Antibody Fv variants against a Herbaspirillum DUF1488 protein

The target is a DUF1488 family protein from Herbaspirillum. Its modelled binding site consists mostly of strands and loops, with a small contribution from a helix.

Target sequence: MSKQFLLESPRDTGDDRVTFIIRNNGTMLPGFVTRAALISIGGLTSNNIVALYTEHRARIAEAVKKRMAQPGLVPYIALTLEDLQQALPLQAAQAE

Starting Fv: VH: EVTLKESGPALVKPTQTLTLTCTFSGFSLDSFISVVGWIRQPPGKALEWLANIWDDVFPVYNPSLKNRLTISKDTSKNQVVLTMTNMDPVDTATYYCARYARFTFAVWGQGTMVTVSS VL: DIQMTQSPSSLSASVGDRVTITCLASEDIGNDLAWYQQKPGKAPKLLIYATSYKQSGVPSRFSGSGSGTDYTLTISSLQPEDFATYYCQQLFQEPRTFGGGTKVEIK

Co-folded model of the target and the binder:
Amino acid sequence: MSKQFLLESPRDTGDDRVTFIIRNNGTMLPGFVTRAALISIGGLTSNNIVALYTEHRARIAEAVKKRMAQPGLVPYIALTLEDLQQALPLQAAQAE
Amino acid sequence: EVTLKESGPALVKPTQTLTLTCTFSGFSLDSFISVVGWIRQPPGKALEWLANIWDDVFPVYNPSLKNRLTISKDTSKNQVVLTMTNMDPVDTATYYCARYARFTFAVWGQGTMVTVSS
Amino acid sequence: DIQMTQSPSSLSASVGDRVTITCLASEDIGNDLAWYQQKPGKAPKLLIYATSYKQSGVPSRFSGSGSGTDYTLTISSLQPEDFATYYCQQLFQEPRTFGGGTKVEIK
């Protein structure tokens, strides 16, 4: 069975975060990322934080993938700024 | 420390509606990221999963019981509520609530015994 | 619905014996399987999650293995406190079904 994690149903829940569902086949786990974290990685100011989430979806997905590689019992995934920063491409290798 | 405690009537007459409450201590129940389930166990029998509530709008029910079950969160009271309609003596069981974590139900309440008899 | 067939339904063993309990799923559950221990009058207690990961505080004599449809709980050296009923549960999809249980009795 493929271990593809699908991020679904991103929503602005009114508490300064975007909540979403992490799905692997039938298994689901809640996750969220804060407005502050999203702004920090994008530098954008937007009233629509789901749109900001969508602009960064690939990076958010990579961060979730790394967190989900850890086997621990967690009730949800709260993405930190560090999680998002560590999901950056290896841009330093290009500067050479 | 996170704990869960079930409460409700110990005795219910056939055809009545059962209301059970799961109260959380040690954390604040979140409307959108706190996943809670209900499981029951008839005396001397196996565990049976009843329902989960993922967020306020995503209840999931055991298909064999879905027409009788309703699950909801009341975050202002730090509670999850299960109702089950048209109770029958075969529904006599210990009812548990449990908090979901990735892969499993990691934290269980002590359970509450519900007897259905006239 | 995914059916979970647990065997044996009961067993008797001596202290120190190796005990093996099997859970068969009616379809591939992708290692999304948990094992619980339940002592009389108590709520179930999580032992093993995701097939083989032990919950904190679970003695080293407990281990889980398996893949696909075939899963096993092993108690390498049975102790008197291991008298209990053991359940598996698949968490691959709803309904999140349990096995029928295995009652372990100490001779």
């Amino acid at each position: 069975m493929s271990k593809q994690f699908l991020l679904e149903s991103p929503r602005d829940t009114g508490d300064d975060r975007v909540t979403f569902i992490i799905r692997n086949n039938g298994t689901m786990l809640p996750g969220f990322v804060t407005r502050a974290a999203l702004i920090s990685i994008g530098g954008l100011t937007s009233n629509n934080i789901v749109a900001l989430y969508t602009e960064h979806r690939a990076r958010i997905a990579e961060a979730v993938k790394k967190r989900m590689a850890q086997p621990g019992l967690v009730p949800y995934i709260a993405l930190t700024l560090e999680d998002l920063q560590q999901a950056l491409p290896l841009q330093a290798a290009q500067a050479e | 420390e996170v704990t869960l405690k079930e409460s409700g009537p110990a005795l219910v007459k056939p055809t009545q509606t059962l209301t059970l409450t799961c109260t959380f201590s040690g954390f604040s129940l979140d409307s959108f990221i706190s996943v809670v389930g209900w499981i029951r166990q008839p005396p001397g029998k196996a565990l049976e999963w009843l329902a989960n509530i993922w967020d306020d709008v995503f209840p999931v029910y055991n298909p064999s019981l879905k027409n009788r079950l309703t699950i909801s969160k009341d975050t202002s009271k730090n509670q999850v509520v299960l109702t089950m309609t048209n109770m029958d003596p075969v529904d006599t069981a210990t009812y548990y609530c449990a908090r979901y974590a990735r892969f499993t139900f990691a934290v269980w309440g002590q359970g509450t015994m519900v007897t259905v008899s006239s | 619905d995914i059916q979970m067939t647990q065997s044996p339904s009961s067993l008797s063993a001596s202290v120190g014996d190796r005990v093996t309990i099997t859970c068969l799923a009616s379809e591939d559950i992708g290692n999304d399987l948990a094992w619980y221990q339940q002592k009389p009058g108590k709520a179930p207690k999580l032992l093993i999650y995701a097939t083989s990961y032990k919950q904190s505080g679970v003695p080293s004599r407990f281990s889980g293995s398996g893949s696909g449809t075939d899963y096993t709980l092993t108690i390498s050296s049975l102790q008197p406190e291991d008298f209990a009923t053991y359940y598996c549960q698949q968490l691959f999809q709803e309904p999140r079904t349990f096995g029928g249980g295995t009652k372990v009795e100490i001779k």

Numbering runs sequentially along each chain, with binder residues marked heavy or light. The site takes in target residues I21 to P30, M68 and the loop from P71 to Y76, along with R11 and R17. All structures and effects here are computed predictions, and none has been checked by experiment.

1. The variant with L to S at light position 91, in CDR-L3, is predicted to associate with the target more readily than the starting Fv. The leucine only grazes target T27, whereas the serine hydrogen bonds to it through its own backbone, so the smaller side chain may let the loop settle closer. Heavy Y100 also picks up packing against target L29. This variant becomes the parent sequence, the best so far and the base for further replacements.

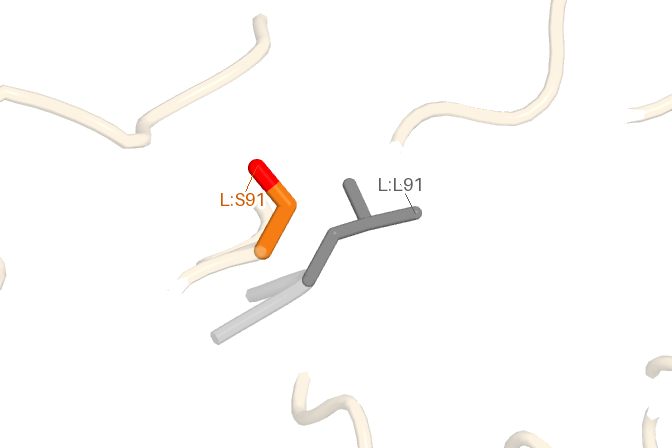
L to S at light position 91, with the old side chain gray and the new one orange; target residues, blue in close-ups, are too distant to appear here. Here and below, any dashes link polar atoms that lie close in one sampled model; the description keeps to bonds found in a majority of the models.

2. The heavy chain receives V to Q at position 60, in CDR-H2, and R to V at position 102, in CDR-H3. The predicted outcome is a steep decline in binding. In the parent, heavy V60 just brushes target M28, while heavy R102 hydrogen bonds to the backbone of target M68, Q70, G72 and V74. The variant cannot be placed reliably, so neither replacement can be blamed alone. Both are dropped.

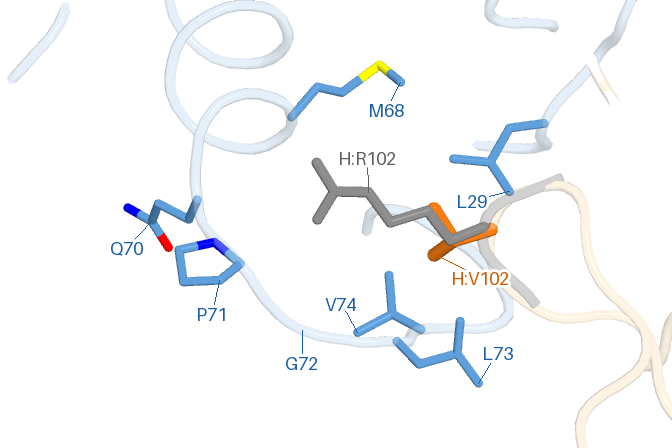
R to V at heavy position 102, with target L29, M68 and Q70 to V74.

3. With W to L at heavy position 54 (CDR-H2) and F to E at heavy position 103 (CDR-H3), predicted binding weakens greatly. The tryptophan lies against target M28, L29 and P30, and the phenylalanine against target N24, T27, M28, L29 and M68. No dependable complex emerges, but removing aromatic rings and bringing a charge to this largely nonpolar surface is plausibly costly. The parent sequence stays.

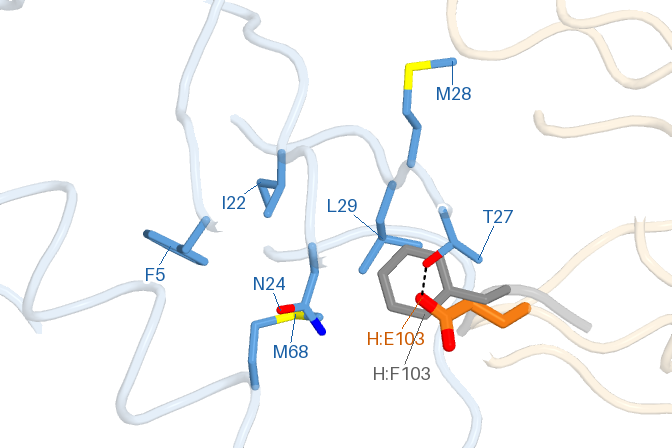
F to E at heavy position 103, with target F5, I22, M28, L29 and M68.

4. A variant combining S to L at light position 91 and F to G at light position 92 is expected to bind less strongly than the parent sequence. Restoring leucine gives up the backbone hydrogen bond to target T27. Glycine loses the phenylalanine's packing on target N25 and its main-chain bond with G26. The reversal at light 91 could explain the decline, leaving the glycine's share uncertain. Neither is kept.

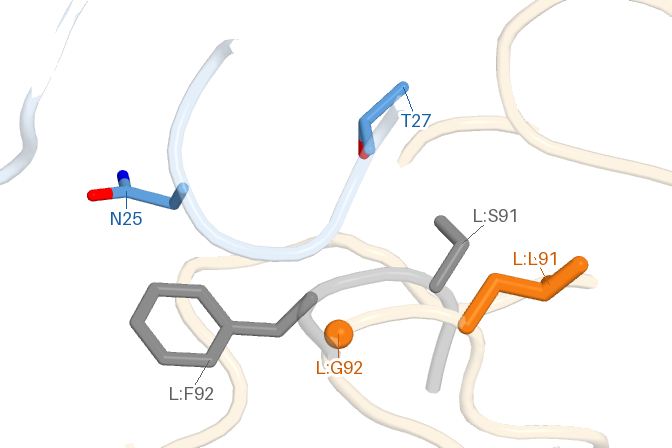
S to L at light position 91 and F to G at light position 92, with target N25 and T27.

5. With A to H at heavy position 101 (CDR-H3) and D to P at light position 32 (CDR-L1) applied, modelled binding is sharply reduced. The alanine sits against target L73 and V74, and the aspartate forms a salt bridge with target K3 and a hydrogen bond to N24. Histidine may crowd the loop, and proline cannot supply those polar contacts, but the new arrangement is too uncertain to tell. The pair is discarded.

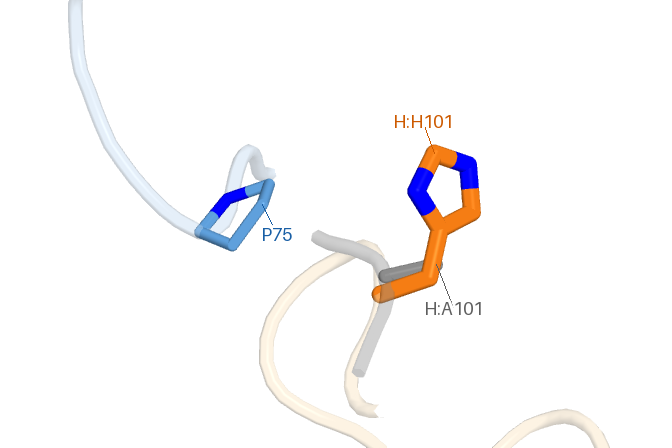
A to H at heavy position 101, with the old binder overlaid on the new pose and target P75 drawn.

6. When F to L at heavy position 103 and S to G at light position 91 enter the parent sequence, predicted binding falls steeply. Leucine offers less surface for the patch around target L29 and M68, and glycine could loosen the backbone that bonds to target T27. Without a trustworthy model of the complex, both remain inferences. The parent is unchanged.

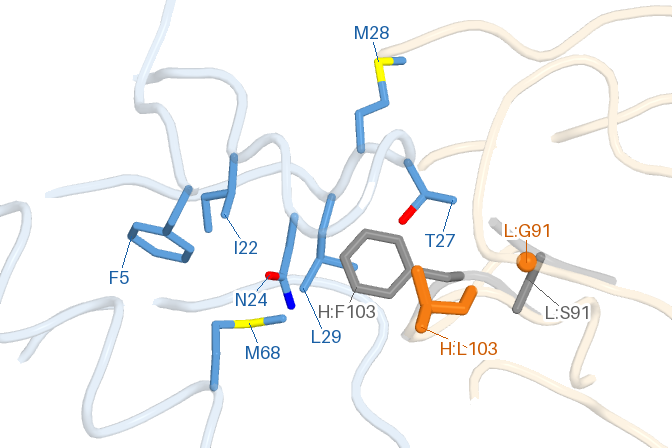
F to L at heavy position 103 and S to G at light position 91, with target N24, T27, M28, L29 and M68.

7. The variant with R to S at heavy position 102 is predicted to associate more readily than the parent sequence. Serine gives up the arginine's hydrogen bonds to target M68, Q70 and G72, but keeps the packing on L73 and the main-chain pairing with V74. Its hydroxyl also bonds to the V74 backbone, and light D32 gains a bond to target N25. A short side chain reinforcing the pairing may suit this spot better than a flexible one reaching further. The serine is carried forward.

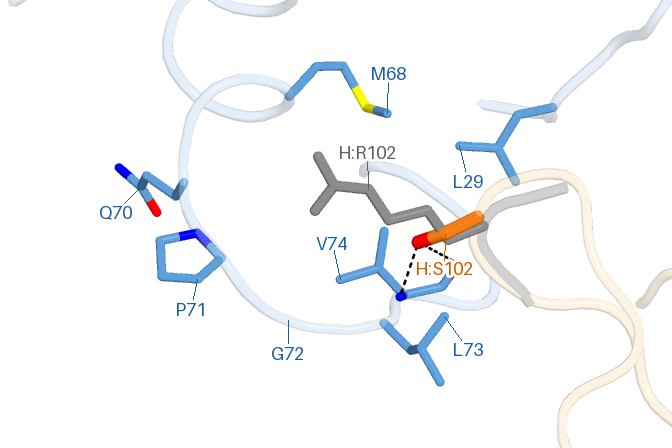
R to S at heavy position 102, with target L29, M68 and Q70 to V74.

8. The replacement F to L at heavy position 103 is now made alone. The computed outcome is a large loss of binding. The ring packs against target F5, N24, T27, M28, L29 and M68, whereas leucine merely skims N24 and T27 to L29. Light D32 also loses its hydrogen bonds to target N24 and N25. Hydrophobicity alone seems insufficient without the ring's breadth, and phenylalanine stays.

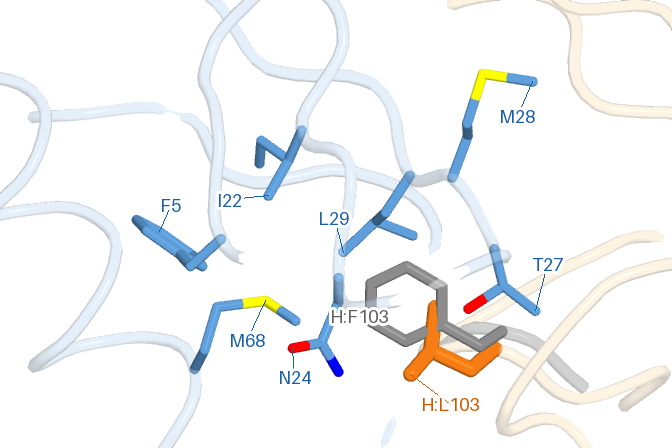
F to L at heavy position 103, with target F5, N24, T27, M28, L29 and M68.

9. With E to L at light position 94, in CDR-L3, predicted binding weakens drastically. The glutamate makes only glancing contact with target G26 and T27, and the leucine variant has no reliable placement. The contacts do not explain so large an effect. Glutamate is retained.

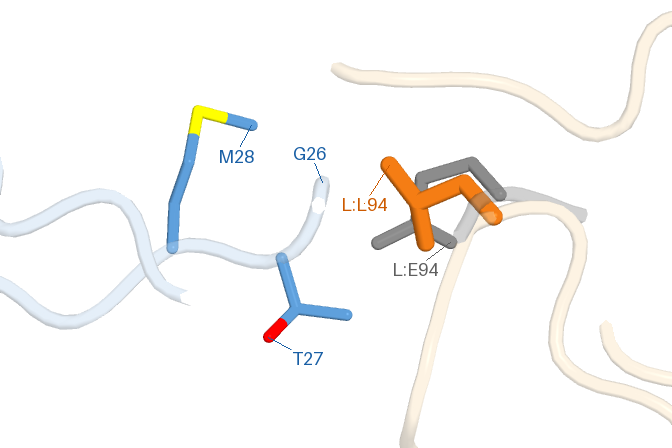
E to L at light position 94, with target G26, T27 and M28.

10. A variant with Y to L at light position 49 (framework) and Q to V at light position 55 (CDR-L2) is expected to bind more strongly than the parent sequence. Leucine loses the tyrosine's packing and hydrogen bond at target G72 and only brushes L73, while valine packs on L73 as glutamine does. Light Y53 takes over the bond to the G72 backbone and meets target P71, and heavy A106 reaches L73. The target loop may fit better in these less polar surroundings, though the credit cannot be divided. Both replacements join the parent sequence.

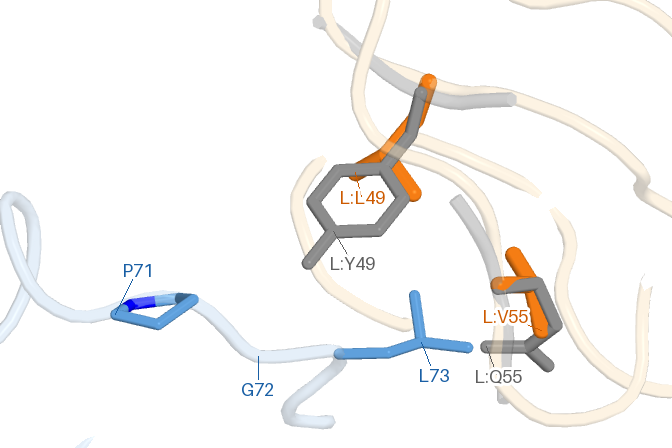
Y to L at light position 49 and Q to V at light position 55, with target P71, G72 and L73.

11. With F to H at light position 92 applied, predicted binding is roughly maintained. Histidine preserves the packing on target N25 and the main-chain bond with G26, which suggests that either flat ring serves. Elsewhere, heavy F58 gains packing while light D32 and Y53 give up some hydrogen bonding. The parent keeps phenylalanine.

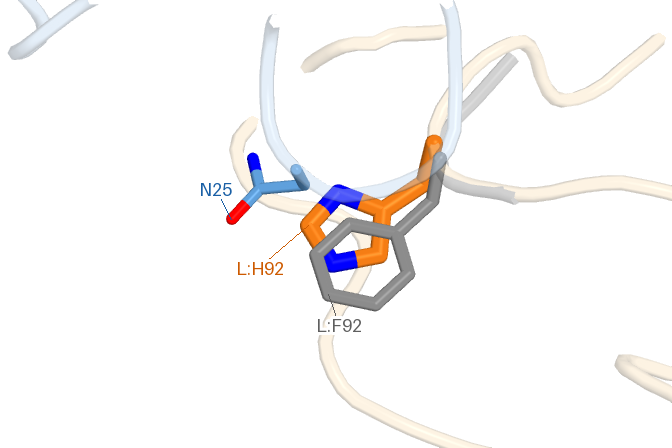
F to H at light position 92, with target N25.

12. When Y to T at light position 53, in CDR-L2, is introduced, modelled binding holds about steady. The tyrosine rests on target P71 and G72 and bonds to the G72 backbone, while threonine makes no consistent contact. Heavy A101 and A106 lose packing on that loop too, so these contacts appear dispensable here. The replacement is not adopted.

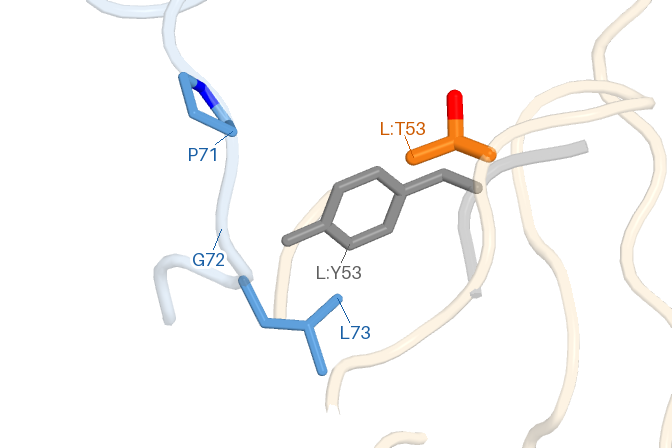
Y to T at light position 53, with target P71, G72 and L73.

13. The variant with S to Q at heavy position 102 is predicted to associate far less readily than the parent sequence. Glutamine keeps the main-chain pairing with target V74 but loses the serine's side-chain bond to it and the packing on L73. Its polar group probably sits too far out to stand in for the hydroxyl. Serine stays.

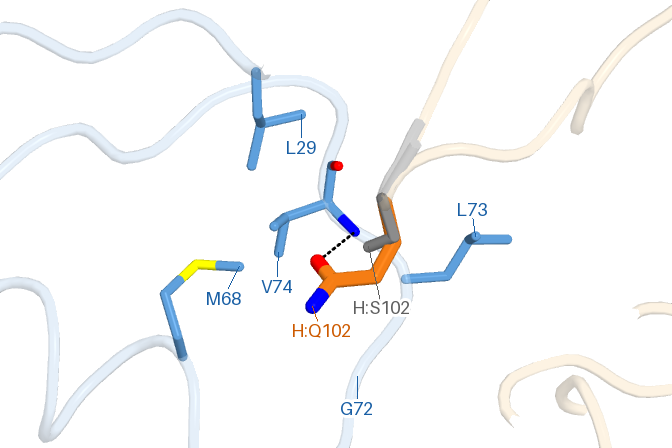
S to Q at heavy position 102, with target L29, M68, G72, L73 and V74.

14. CDR-H1 receives F to Y at heavy position 32. The predicted outcome is essentially no change in binding. Both rings lie against target T13, and the added hydroxyl finds no partner on the target. The parent sequence stands.

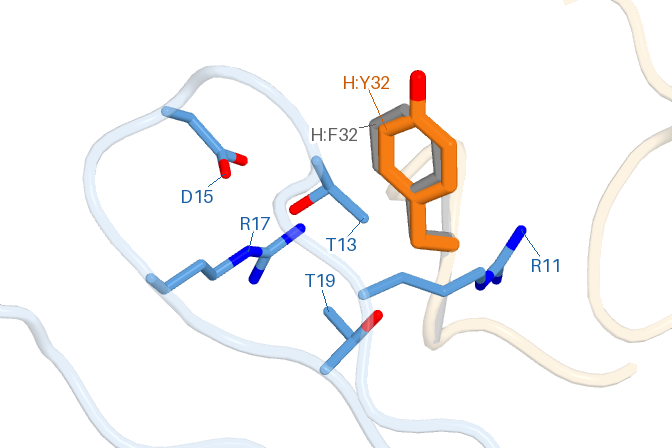
F to Y at heavy position 32, with target R11, T13, D15, R17 and T19.

15. With D to E at heavy position 30 (CDR-H1) and D to I at light position 32, computed binding weakens severely. Heavy D30 forms a salt bridge with target R17, and light D32 pairs with target K3 and bonds to N24 and N25. Glutamate keeps the charge while isoleucine removes it, making the light replacement the likelier cause, though the variant's geometry is unresolved. Neither is kept.

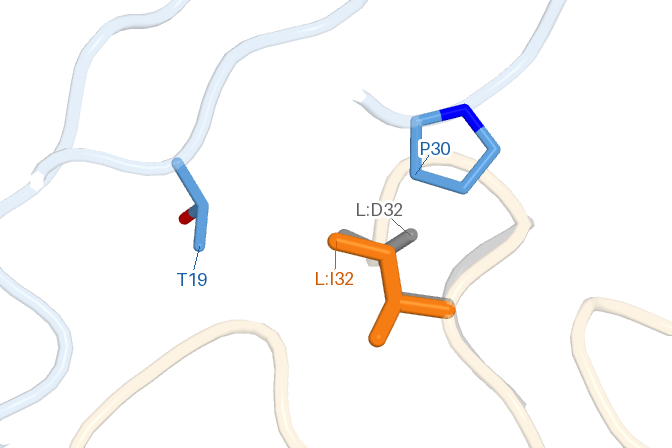
D to I at light position 32, with the old binder overlaid on the new pose and target T19 and P30 drawn.

16. Assessed alone, D to L at light position 32 gives a variant expected to bind far less strongly than the parent sequence. Leucine loses the salt bridge to target K3 and only grazes N24 and N25. Being similar to aspartate in shape, it points to charge and hydrogen bonding as what matters here. Aspartate stays.

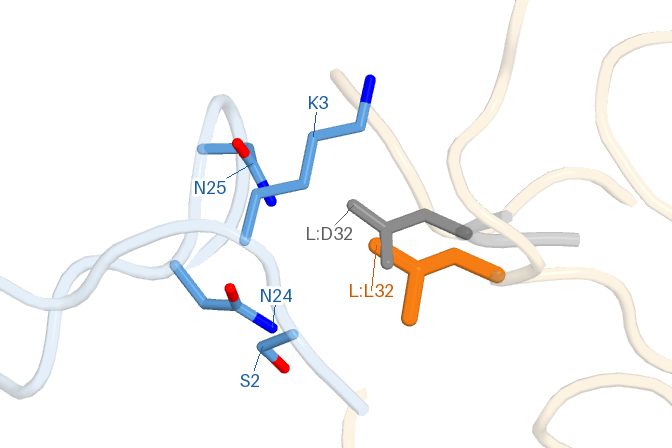
D to L at light position 32, with target S2, K3, N24 and N25.

The best design overall is variant 10, which carries heavy S102 and light L49, V55 and S91. It is predicted to bind far better than the starting Fv, through a confidently modelled interface.

Final Fv: VH: EVTLKESGPALVKPTQTLTLTCTFSGFSLDSFISVVGWIRQPPGKALEWLANIWDDVFPVYNPSLKNRLTISKDTSKNQVVLTMTNMDPVDTATYYCARYASFTFAVWGQGTMVTVSS VL: DIQMTQSPSSLSASVGDRVTITCLASEDIGNDLAWYQQKPGKAPKLLILATSYKVSGVPSRFSGSGSGTDYTLTISSLQPEDFATYYCQQSFQEPRTFGGGTKVEIK

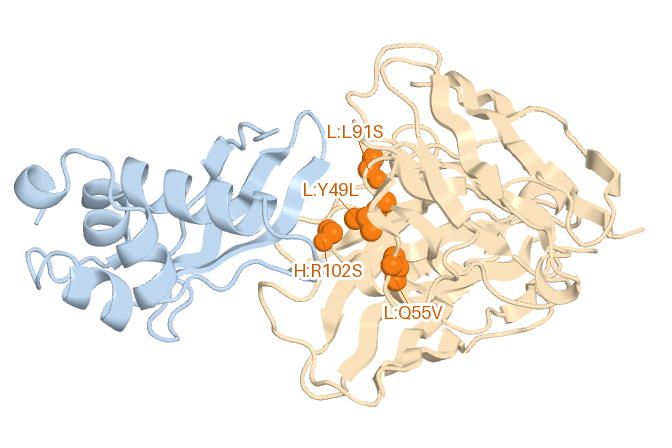
The whole final complex, with the target pale blue, the binder pale orange and side chains that differ from the start as orange spheres.

For this target, the predictions most clearly favor a broad aromatic ring at heavy 103 against target M28, L29 and M68, a small hydroxyl side chain at heavy 102 for the target V74 backbone, and aspartate at light 32 facing target K3, N24 and N25. They also favor serine at light 91 beside target T27, and light L49 and V55 together near target L73. Heavy W54 and Y100 cover target M28, and heavy D30 and D55 pair with target R17 and R11, though none of these is tested alone.

There is predicted room for histidine at light 92, threonine at light 53 and tyrosine at heavy 32. The predictions argue against leucine at heavy 103, glutamine at heavy 102, and trading the acidic residues at light 32 or 94 for an aliphatic side chain such as leucine.